Interviewer: What chemical problem does this site pose?

Designer: The target, an archaeal DUF35 domain-containing protein, presents strands and loops in which cysteines sit among charged and polar residues. A binder must replace the water around those groups with suitable partners without crowding them.

Interviewer: The target sequence is: MSGLPVIKSRKLEITYNIPISKTVRFWEGLKEGKILATRCRNCGKLHFPPAADCSQCYSSDMEWVELSGEGRLVTYTHVIVRPKSFQEEQPYTVGIAELKEGVKVLAWLTDVKRKDIKIGMELKMVPKQLPDGRIAYVFKPLTTRE

The starting antibody Fv, numbered sequentially along each chain, is: VH: EVQLVESGGGLVQPKGSLKLSCAASGFTFSDDIMNWVRQAPGKGLEWVARIMEKDNGYVTYYADSVKDRFTISRDDSQSMLYLQMNNLKTEDTAMYYCVRLKGFYWGQGTSVTVSS VL: DIQMTQSPASLSASVGETVTITCRASGNIKKSVAWFQQKQGKSPQLLVYNADNLADGVPSRFSGSGSGTQYSLKINSLQPEDFGSYYCQHMTAESMTFGGGTKLEIK

Predicted complex (target, then binder):
């Protein structure tokens, strides 16, 4: 029996340590179409996802800043899941983009055909409402078509 | 272990130029904010310049005393920090230290003497 | 810009004594203070960060304290290896400022 595609070396798992008090601000920003991060007032280190304490100098004096959301695709993979049941899962592409600010972000890559995906293509992070009603962020091509 | 090794110091005449280097090892250099700090003979510590990490777009900052004469730069692929010093003055005579901001690790320094 | 005024500029003390070095900031710096030790001919080494956190490997006879504009480094029961220069430091995202230093000499 053929198995599902898997990443053999390790799980593809991303954990964000977003403090409870700053979780609301980040998600409120997403609802407003903004991608928010925190920057240390003490040393200037930028943090995405937002952090309550600086990873560089350990200060808790952090400010909210808005990211452009614009970046370039660094790498991607297609995930195809074929369960035995007749339940069909839509193939999806997961990408890592480097934003103009220099941070790397993992998100689904949408609104692009598989054949059109290229390393280095310009992307924009945008809010997306998930099927279960939650809000998240995804990558879209940064283009003038439409 | 974190190691920072400065080089490129020496004797130079006023209005001359010199480029300092700092070789870094023992950490992920591209994640870290880097600084140059100097100390004139028998004097205290004076901050010179900062270069932000990759995630901050490598933005640079300078002390007023060196602005427009010094340029801080980095090469993350080689884990190198640089300080290009132009139009040197006698007051630039100092030991120059490479400093990793995280944990405040200092190199041993490289000596610059500006003398006519 | 924040100015850091460190005192005293020099201090003579005997082994076993307790000494205190102070730094005043020209404005509230929210405990954004580090303390460094520099022995003759050596590079500085971190003692305390964020006003009162002892750096790894630093003896517990060192301690930092303070808030607002007033900060201190205290050295209990001085040892021969504690003699040298001490600096306080404050920084922002765009700059770094050192106090003028304190030279601690054996009596």
């Amino acid at each position: 029996m053929s198995g599902l595609p898997v990443i053999k070396s390790r799980k593809l798992e991303i954990t964000y340590n977003i403090p409870i008090s700053k979780t609301v601000r980040f998600w409120e920003g997403l609802k407003e179409g903004k991608i928010l991060a925190t920057r240390c007032r003490n040393c200037g280190k930028l943090h995405f996802p937002p952090a309550a304490d600086c990873s560089q100098c350990y200060s808790s004096d952090m400010e909210w800043v808005e990211l452009s959301g614009e970046g370039r695709l660094v790498t991607y993979t297609h995930v195809i899941v074929r369960p035995k049941s007749f339940q069909e899962e839509q193939p999806y592409t997961v990408g890592i983009a480097e934003l103009k600010e220099g941070v790397k972000v993992l998100a689904w890559l949408t609104d692009v055909k598989r054949k059109d995906i290229k390393i280095g293509m310009e992307l924009k992070m945008v809010p997306k409402q998930l099927p279960d009603g939650r809000i998240a962020y995804v990558f879209k091509p940064l283009t003038t078509r439409e | 272990e974190v190691q920072l090794v400065e080089s490129g110091g020496g004797l130079v005449q006023p209005k001359g130029s010199l480029k300092l280097s700092c070789a870094a090892s023992g950490f992920t250099f591209s994640d870290d904010i880097m600084n140059w700090v100097r100390q004139a003979p028998g004097k205290g510590l004076e901050w010179v310049a900062r270069i932000m990490e990759k995630d901050n777009g490598y933005v640079t900052y300078y002390a007023d005393s060196v602005k427009d004469r010094f340029t801080i730069s980095r090469d993350d692929s080689q884990s190198m920090l640089y300080l290009q010093m132009n139009n040197l003055k006698t007051e630039d005579t100092a030991m120059y230290y490479c400093v990793r901001l995280k944990g405040f690790y200092w190199g041993q320094g490289t000596s610059v003497t500006v003398s006519s | 810009d924040i100015q850091m005024t460190q005192s005293p500029a020099s201090l003579s003390a005997s082994v076993g004594e307790t000494v205190t070095i102070t730094c005043r900031a020209s404005g509230n710096i929210k405990k954004s203070v580090a303390w460094f030790q520099q022995k003759q001919g050596k590079s500085p080494q971190l003692l305390v960060y964020n006003a009162d956190n002892l750096a790894d490997g630093v003896p517990s006879r060192f301690s930092g304290s303070g808030s607002g504009t007033q900060y201190s480094l205290k050295i209990n029961s001085l040892q021969p290896e504690d003699f040298g220069s001490y600096y306080c430091q404050h920084m922002t995202a765009e700059s770094m400022t050192f106090g003028g230093g304190t030279k601690l000499e054996i009596k």

Where does the evidence come from?

Designer: Both the structures and the binding changes are computed, not measured.

Interviewer: Tell me if heavy G57I + heavy G103S + light N50R compromises binding.

Designer: Yes, predicted binding is compromised. Heavy G57 in CDR-H2 makes a backbone hydrogen bond with target E101, which isoleucine only grazes. Light N50 in CDR-L2 bonds to the backbones of target C57 and Y58; arginine rests against target Y58 and S59 but drops the C57 bond. Heavy 103 has little contact either way. The lost bonds may explain the decline.

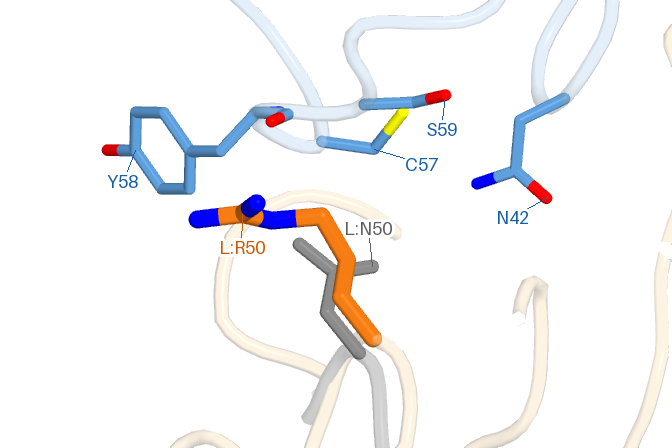
Light N50R, with the old side chain gray, the new one orange, and target N42, C57, Y58 and S59 blue. Dashes in these pictures mark polar contacts in a single prediction; some don't hold up in repeat predictions, and the text doesn't count them.

Interviewer: True or false: heavy D32E + heavy L101G + light Y49N would boost affinity.

Designer: False; predicted affinity falls sharply. Heavy L101 in CDR-H3 lies against target C43 and Q56, and light framework Y49 against target Y58. The variant cannot be placed reliably, so lost packing from the smaller residues is only an inference.

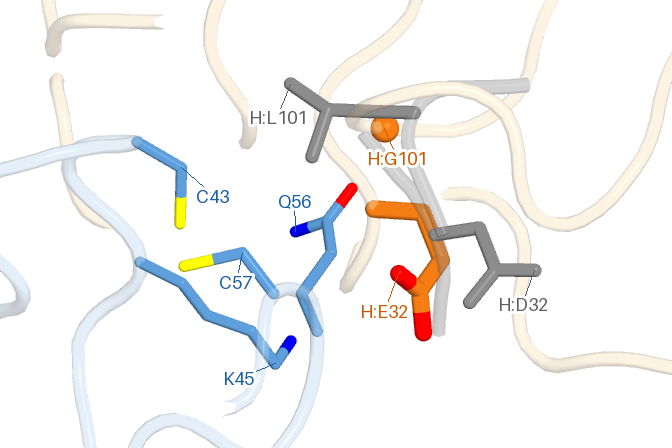
Heavy L101G + D32E beside target C43, K45, Q56 and C57.

Interviewer: Does heavy I33D + light N50V weaken or strengthen the grip?

Designer: It greatly weakens the modelled grip, leaving no dependable structure. Heavy I33 in CDR-H1 normally nestles against target C43, K45 and Q56, where burying a charge could be costly. Valine also lacks the hydrogen-bonding side chain of light N50.

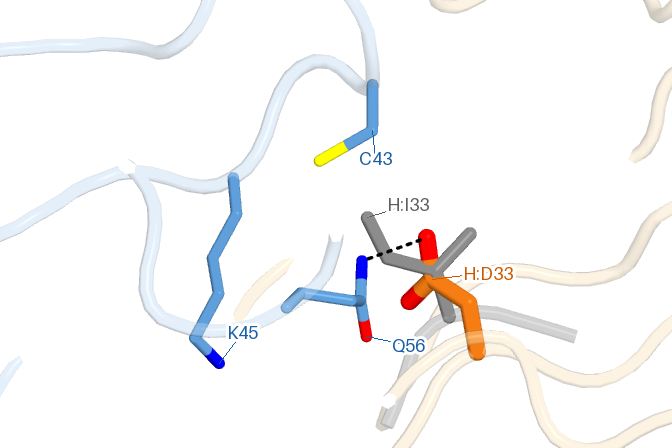
Heavy I33D with target C43, K45 and Q56.

Interviewer: Would you expect light M91Y + T92M to loosen the hold?

Designer: Yes, the predicted hold loosens severely. In CDR-L3, light M91 packs against target N42, while light T92 skims that loop. Larger side chains may crowd it, though the new arrangement is uncertain.

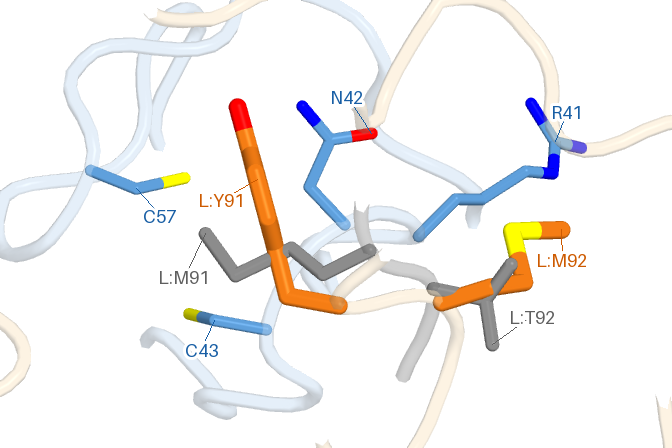
Light M91Y + T92M near target R41, N42, C43 and C57.

Interviewer: What's the likely effect of heavy D31I + N56Q?

Designer: A large predicted loss, with no trustworthy bound geometry. Heavy D31 bonds through its backbone to target K45, and heavy N56 to the backbones of target G44 and E101. Glutamine may overreach, but its effect cannot be separated from the isoleucine's.

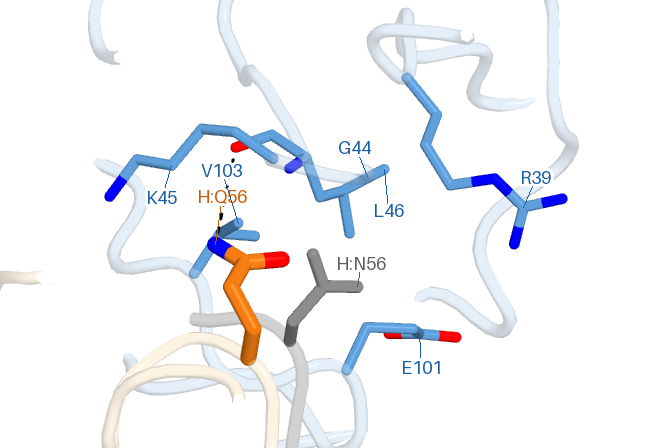
Heavy N56Q among target G44, K45, L46 and E101.

Interviewer: Tell me if heavy D32E + K54R + K102R compromises binding.

Designer: It doesn't; predicted binding strengthens, and this replaces the starting design as the current lead. Heavy R102 keeps the packing against target Q56 and adds a bond to the target S55 backbone. Heavy R54 retains the salt bridge to target E98, and heavy E32 stays peripheral.

Nearby, heavy D55 and N56 gain bonds to the backbones of target V103 and L46, respectively, while heavy D31 and I33 lose theirs to target K45 and Q56. The new bonds plausibly outweigh the losses, but no single substitution can take the credit.

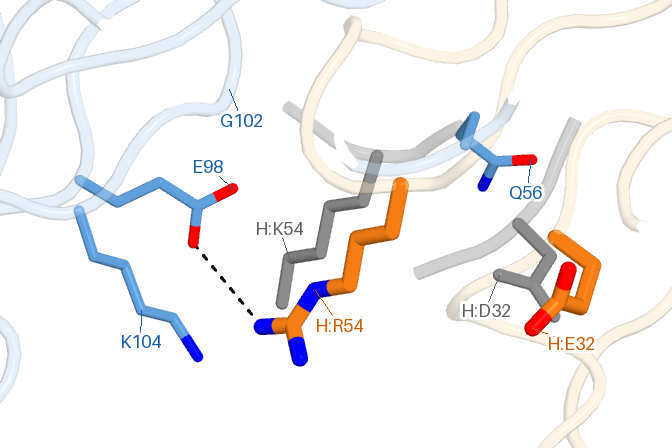
Heavy K54R + D32E with target Q56, E98 and K104.

Interviewer: True or false: heavy R54K + light N50G would raise affinity.

Designer: False; computed affinity goes down. The restored lysine misses target E98 here while remaining near the like charge of target K104. Glycine gives up the bonds to target C57 and Y58. Either loss could matter.

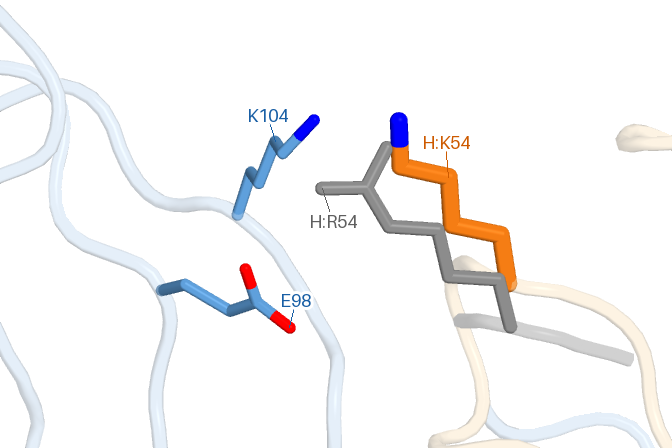
Heavy R54K beside target E98 and K104.

Interviewer: Does heavy D55R + L101M weaken or strengthen the grip?

Designer: It weakens the predicted grip drastically, and no clear binding mode emerges. In the current lead, heavy D55 pairs backbones with target V103, and heavy L101 rests on target C43. Reversing the charge or introducing a more flexible side chain might unsettle those contacts.

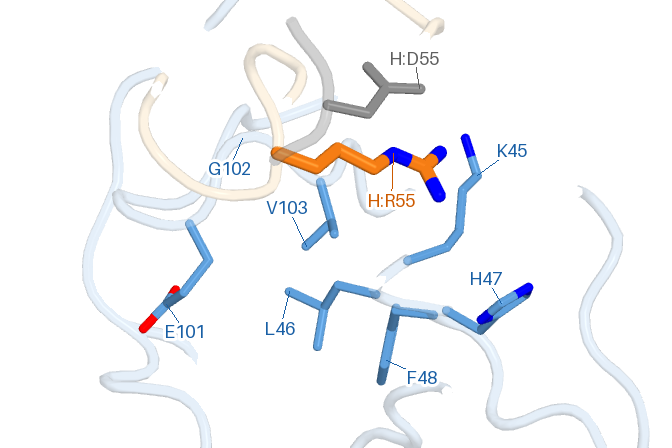
Heavy D55R near target K45, L46, E101 and V103.

Interviewer: Would you expect heavy R50L + E53D to loosen the hold?

Designer: Yes, the modelled hold becomes far looser. Heavy R50 donates a hydrogen bond to the target C43 backbone, which a leucine side chain cannot do. Heavy E53 forms a salt bridge with target K45; aspartate keeps the charge, but the structure is too uncertain to show whether it reaches.

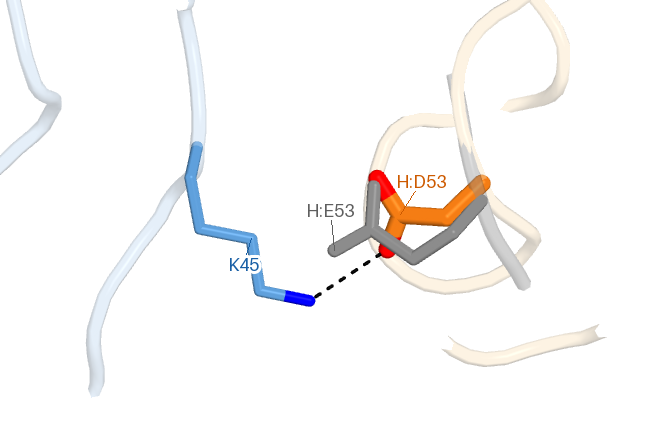
Heavy E53D with target K45.

Interviewer: What's the likely effect of heavy D31N + light N50G?

Designer: A loss in predicted binding. Heavy 31 keeps the backbone bond it now makes to target Q56, whereas light G50 again abandons target C57 and Y58. That points toward the glycine without isolating it.

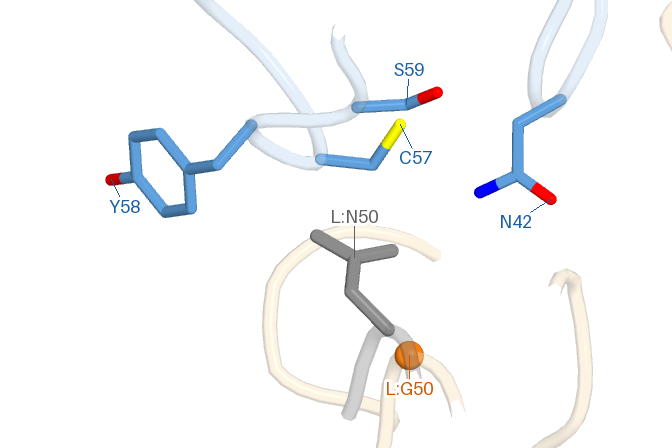
Light N50G beside target N42, C57, Y58 and S59.

Interviewer: Tell me if heavy E53D + N56S compromises binding.

Designer: No, computed binding improves, making this the current lead. Heavy D53 keeps the salt bridge to target K45 and adds packing there. Heavy S56 retains the bond to the target L46 backbone but sheds asparagine's other contacts, and heavy R54 loses its bridge to target E98. Shorter side chains may fit this strand better, though the contacts alone don't explain the gain.

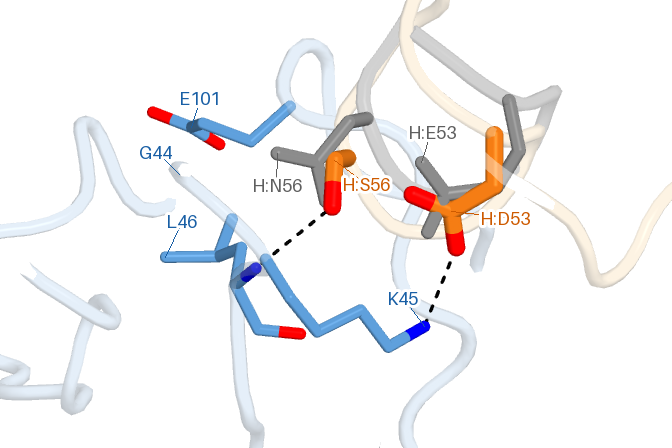
Heavy N56S + E53D with target G44, K45, L46 and E101.

Interviewer: True or false: heavy S56D + G57A + L101F would boost affinity.

Designer: False; predicted affinity drops steeply. Heavy D56 adds a salt bridge to target K45, heavy F101 reaches target C57, and light K30 pairs with target D61. However, heavy A57 loses the backbone bond to target E101, and heavy D53 loses its packing. Glycine may permit a loop shape that matters more than extra contacts.

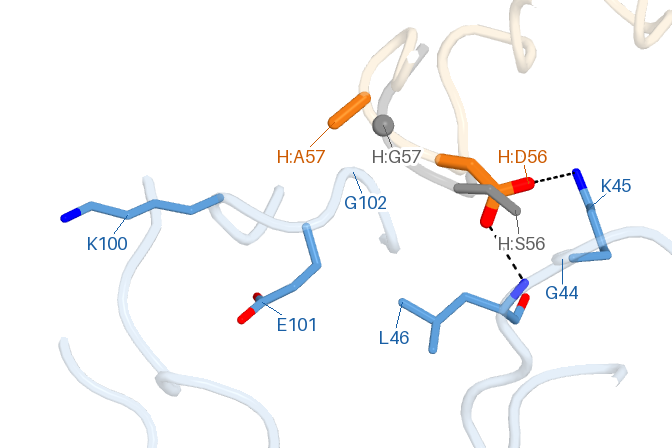
Heavy S56D + G57A near target K45, L46 and E101.

Interviewer: Does heavy M52L + heavy R102G + light A55G weaken or strengthen the grip?

Designer: It strengthens the predicted grip and becomes the current lead. Heavy L52 sits against target G44 as methionine does. Heavy G102 trades arginine's contacts for a backbone bond to target Q56, and heavy I33 regains its own bond there. Light 55 stays out of steady contact, while light E94 loses a salt bridge to target R39. Better backbone bonding around target Q56 may account for the improvement.

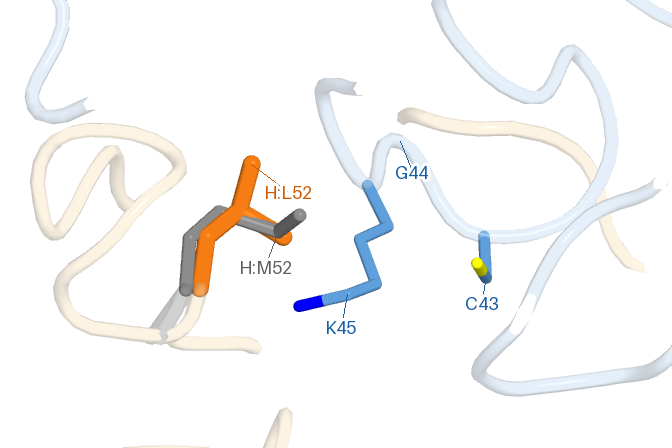
Heavy M52L beside target C43, G44 and K45.

Interviewer: Would you expect heavy D53N + heavy D55A + light A93L to loosen the hold?

Designer: Yes, a major loosening is predicted, without a credible bound structure. Asparagine removes the charge that pairs with target K45. Heavy D55 and light A93 pair backbones with target V103 and R41, respectively, and different side chains might disturb that alignment.

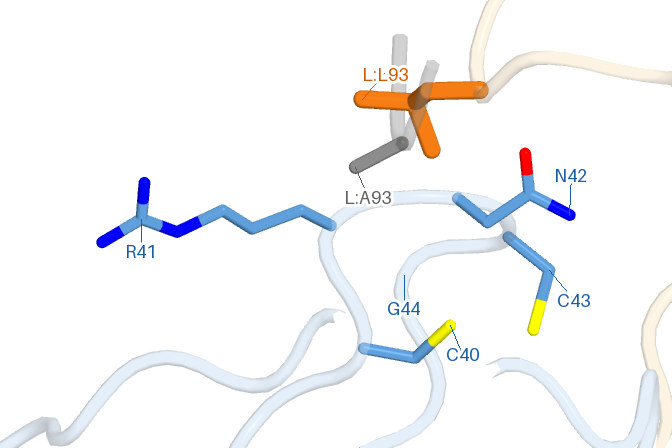
Light A93L with target C40, R41, N42 and C43.

Interviewer: What's the likely effect of heavy D55Q + heavy S56W + light T92I?

Designer: Expect a large loss in binding. Heavy D55 and S56 bond to the backbones of target V103 and L46, while light T92 makes only glancing contact. Tryptophan may be too bulky for serine's place, but the variant's placement is unresolved.

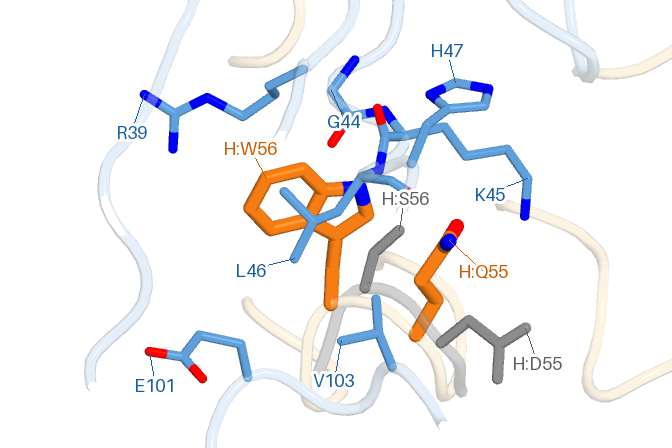
Heavy S56W + D55Q, laid onto the earlier design's pose, near target K45, L46, E101 and V103.

Interviewer: Which design is best overall?

Designer: The one carrying heavy D32E + M52L + E53D + K54R + N56S + K102G and light A55G. Its predicted binding is far better than the start's, with moderate confidence in the interface.

Its sequence is: VH: EVQLVESGGGLVQPKGSLKLSCAASGFTFSDEIMNWVRQAPGKGLEWVARILDRDSGYVTYYADSVKDRFTISRDDSQSMLYLQMNNLKTEDTAMYYCVRLGGFYWGQGTSVTVSS VL: DIQMTQSPASLSASVGETVTITCRASGNIKKSVAWFQQKQGKSPQLLVYNADNLGDGVPSRFSGSGSGTQYSLKINSLQPEDFGSYYCQHMTAESMTFGGGTKLEIK

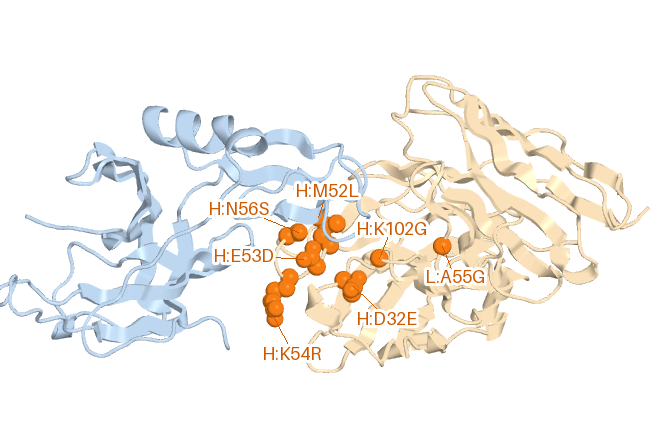
The final complex, with the target pale blue, the binder pale orange, and side chains that differ from the start as orange spheres.

Interviewer: What does this target want from a binder?

Designer: The predictions favor hydrogen bonds to its backbone: heavy R50 to target C43, heavy S56 to target L46, and light N50 to target C57. Heavy D55, heavy G57 and light A93 pair their own backbones with target V103, E101 and R41.

Around those bonds, they favor aliphatic packing at heavy 33, 52 and 101, methionine at light 91, an acid at heavy 53 facing target K45, and glycine at heavy 102 beside target Q56.

They disfavor bulk at heavy 56 and in CDR-L3, replacing heavy G57 or light N50, and stripping away hydrophobic packing. Because the substitutions come in groups, each preference remains an inference.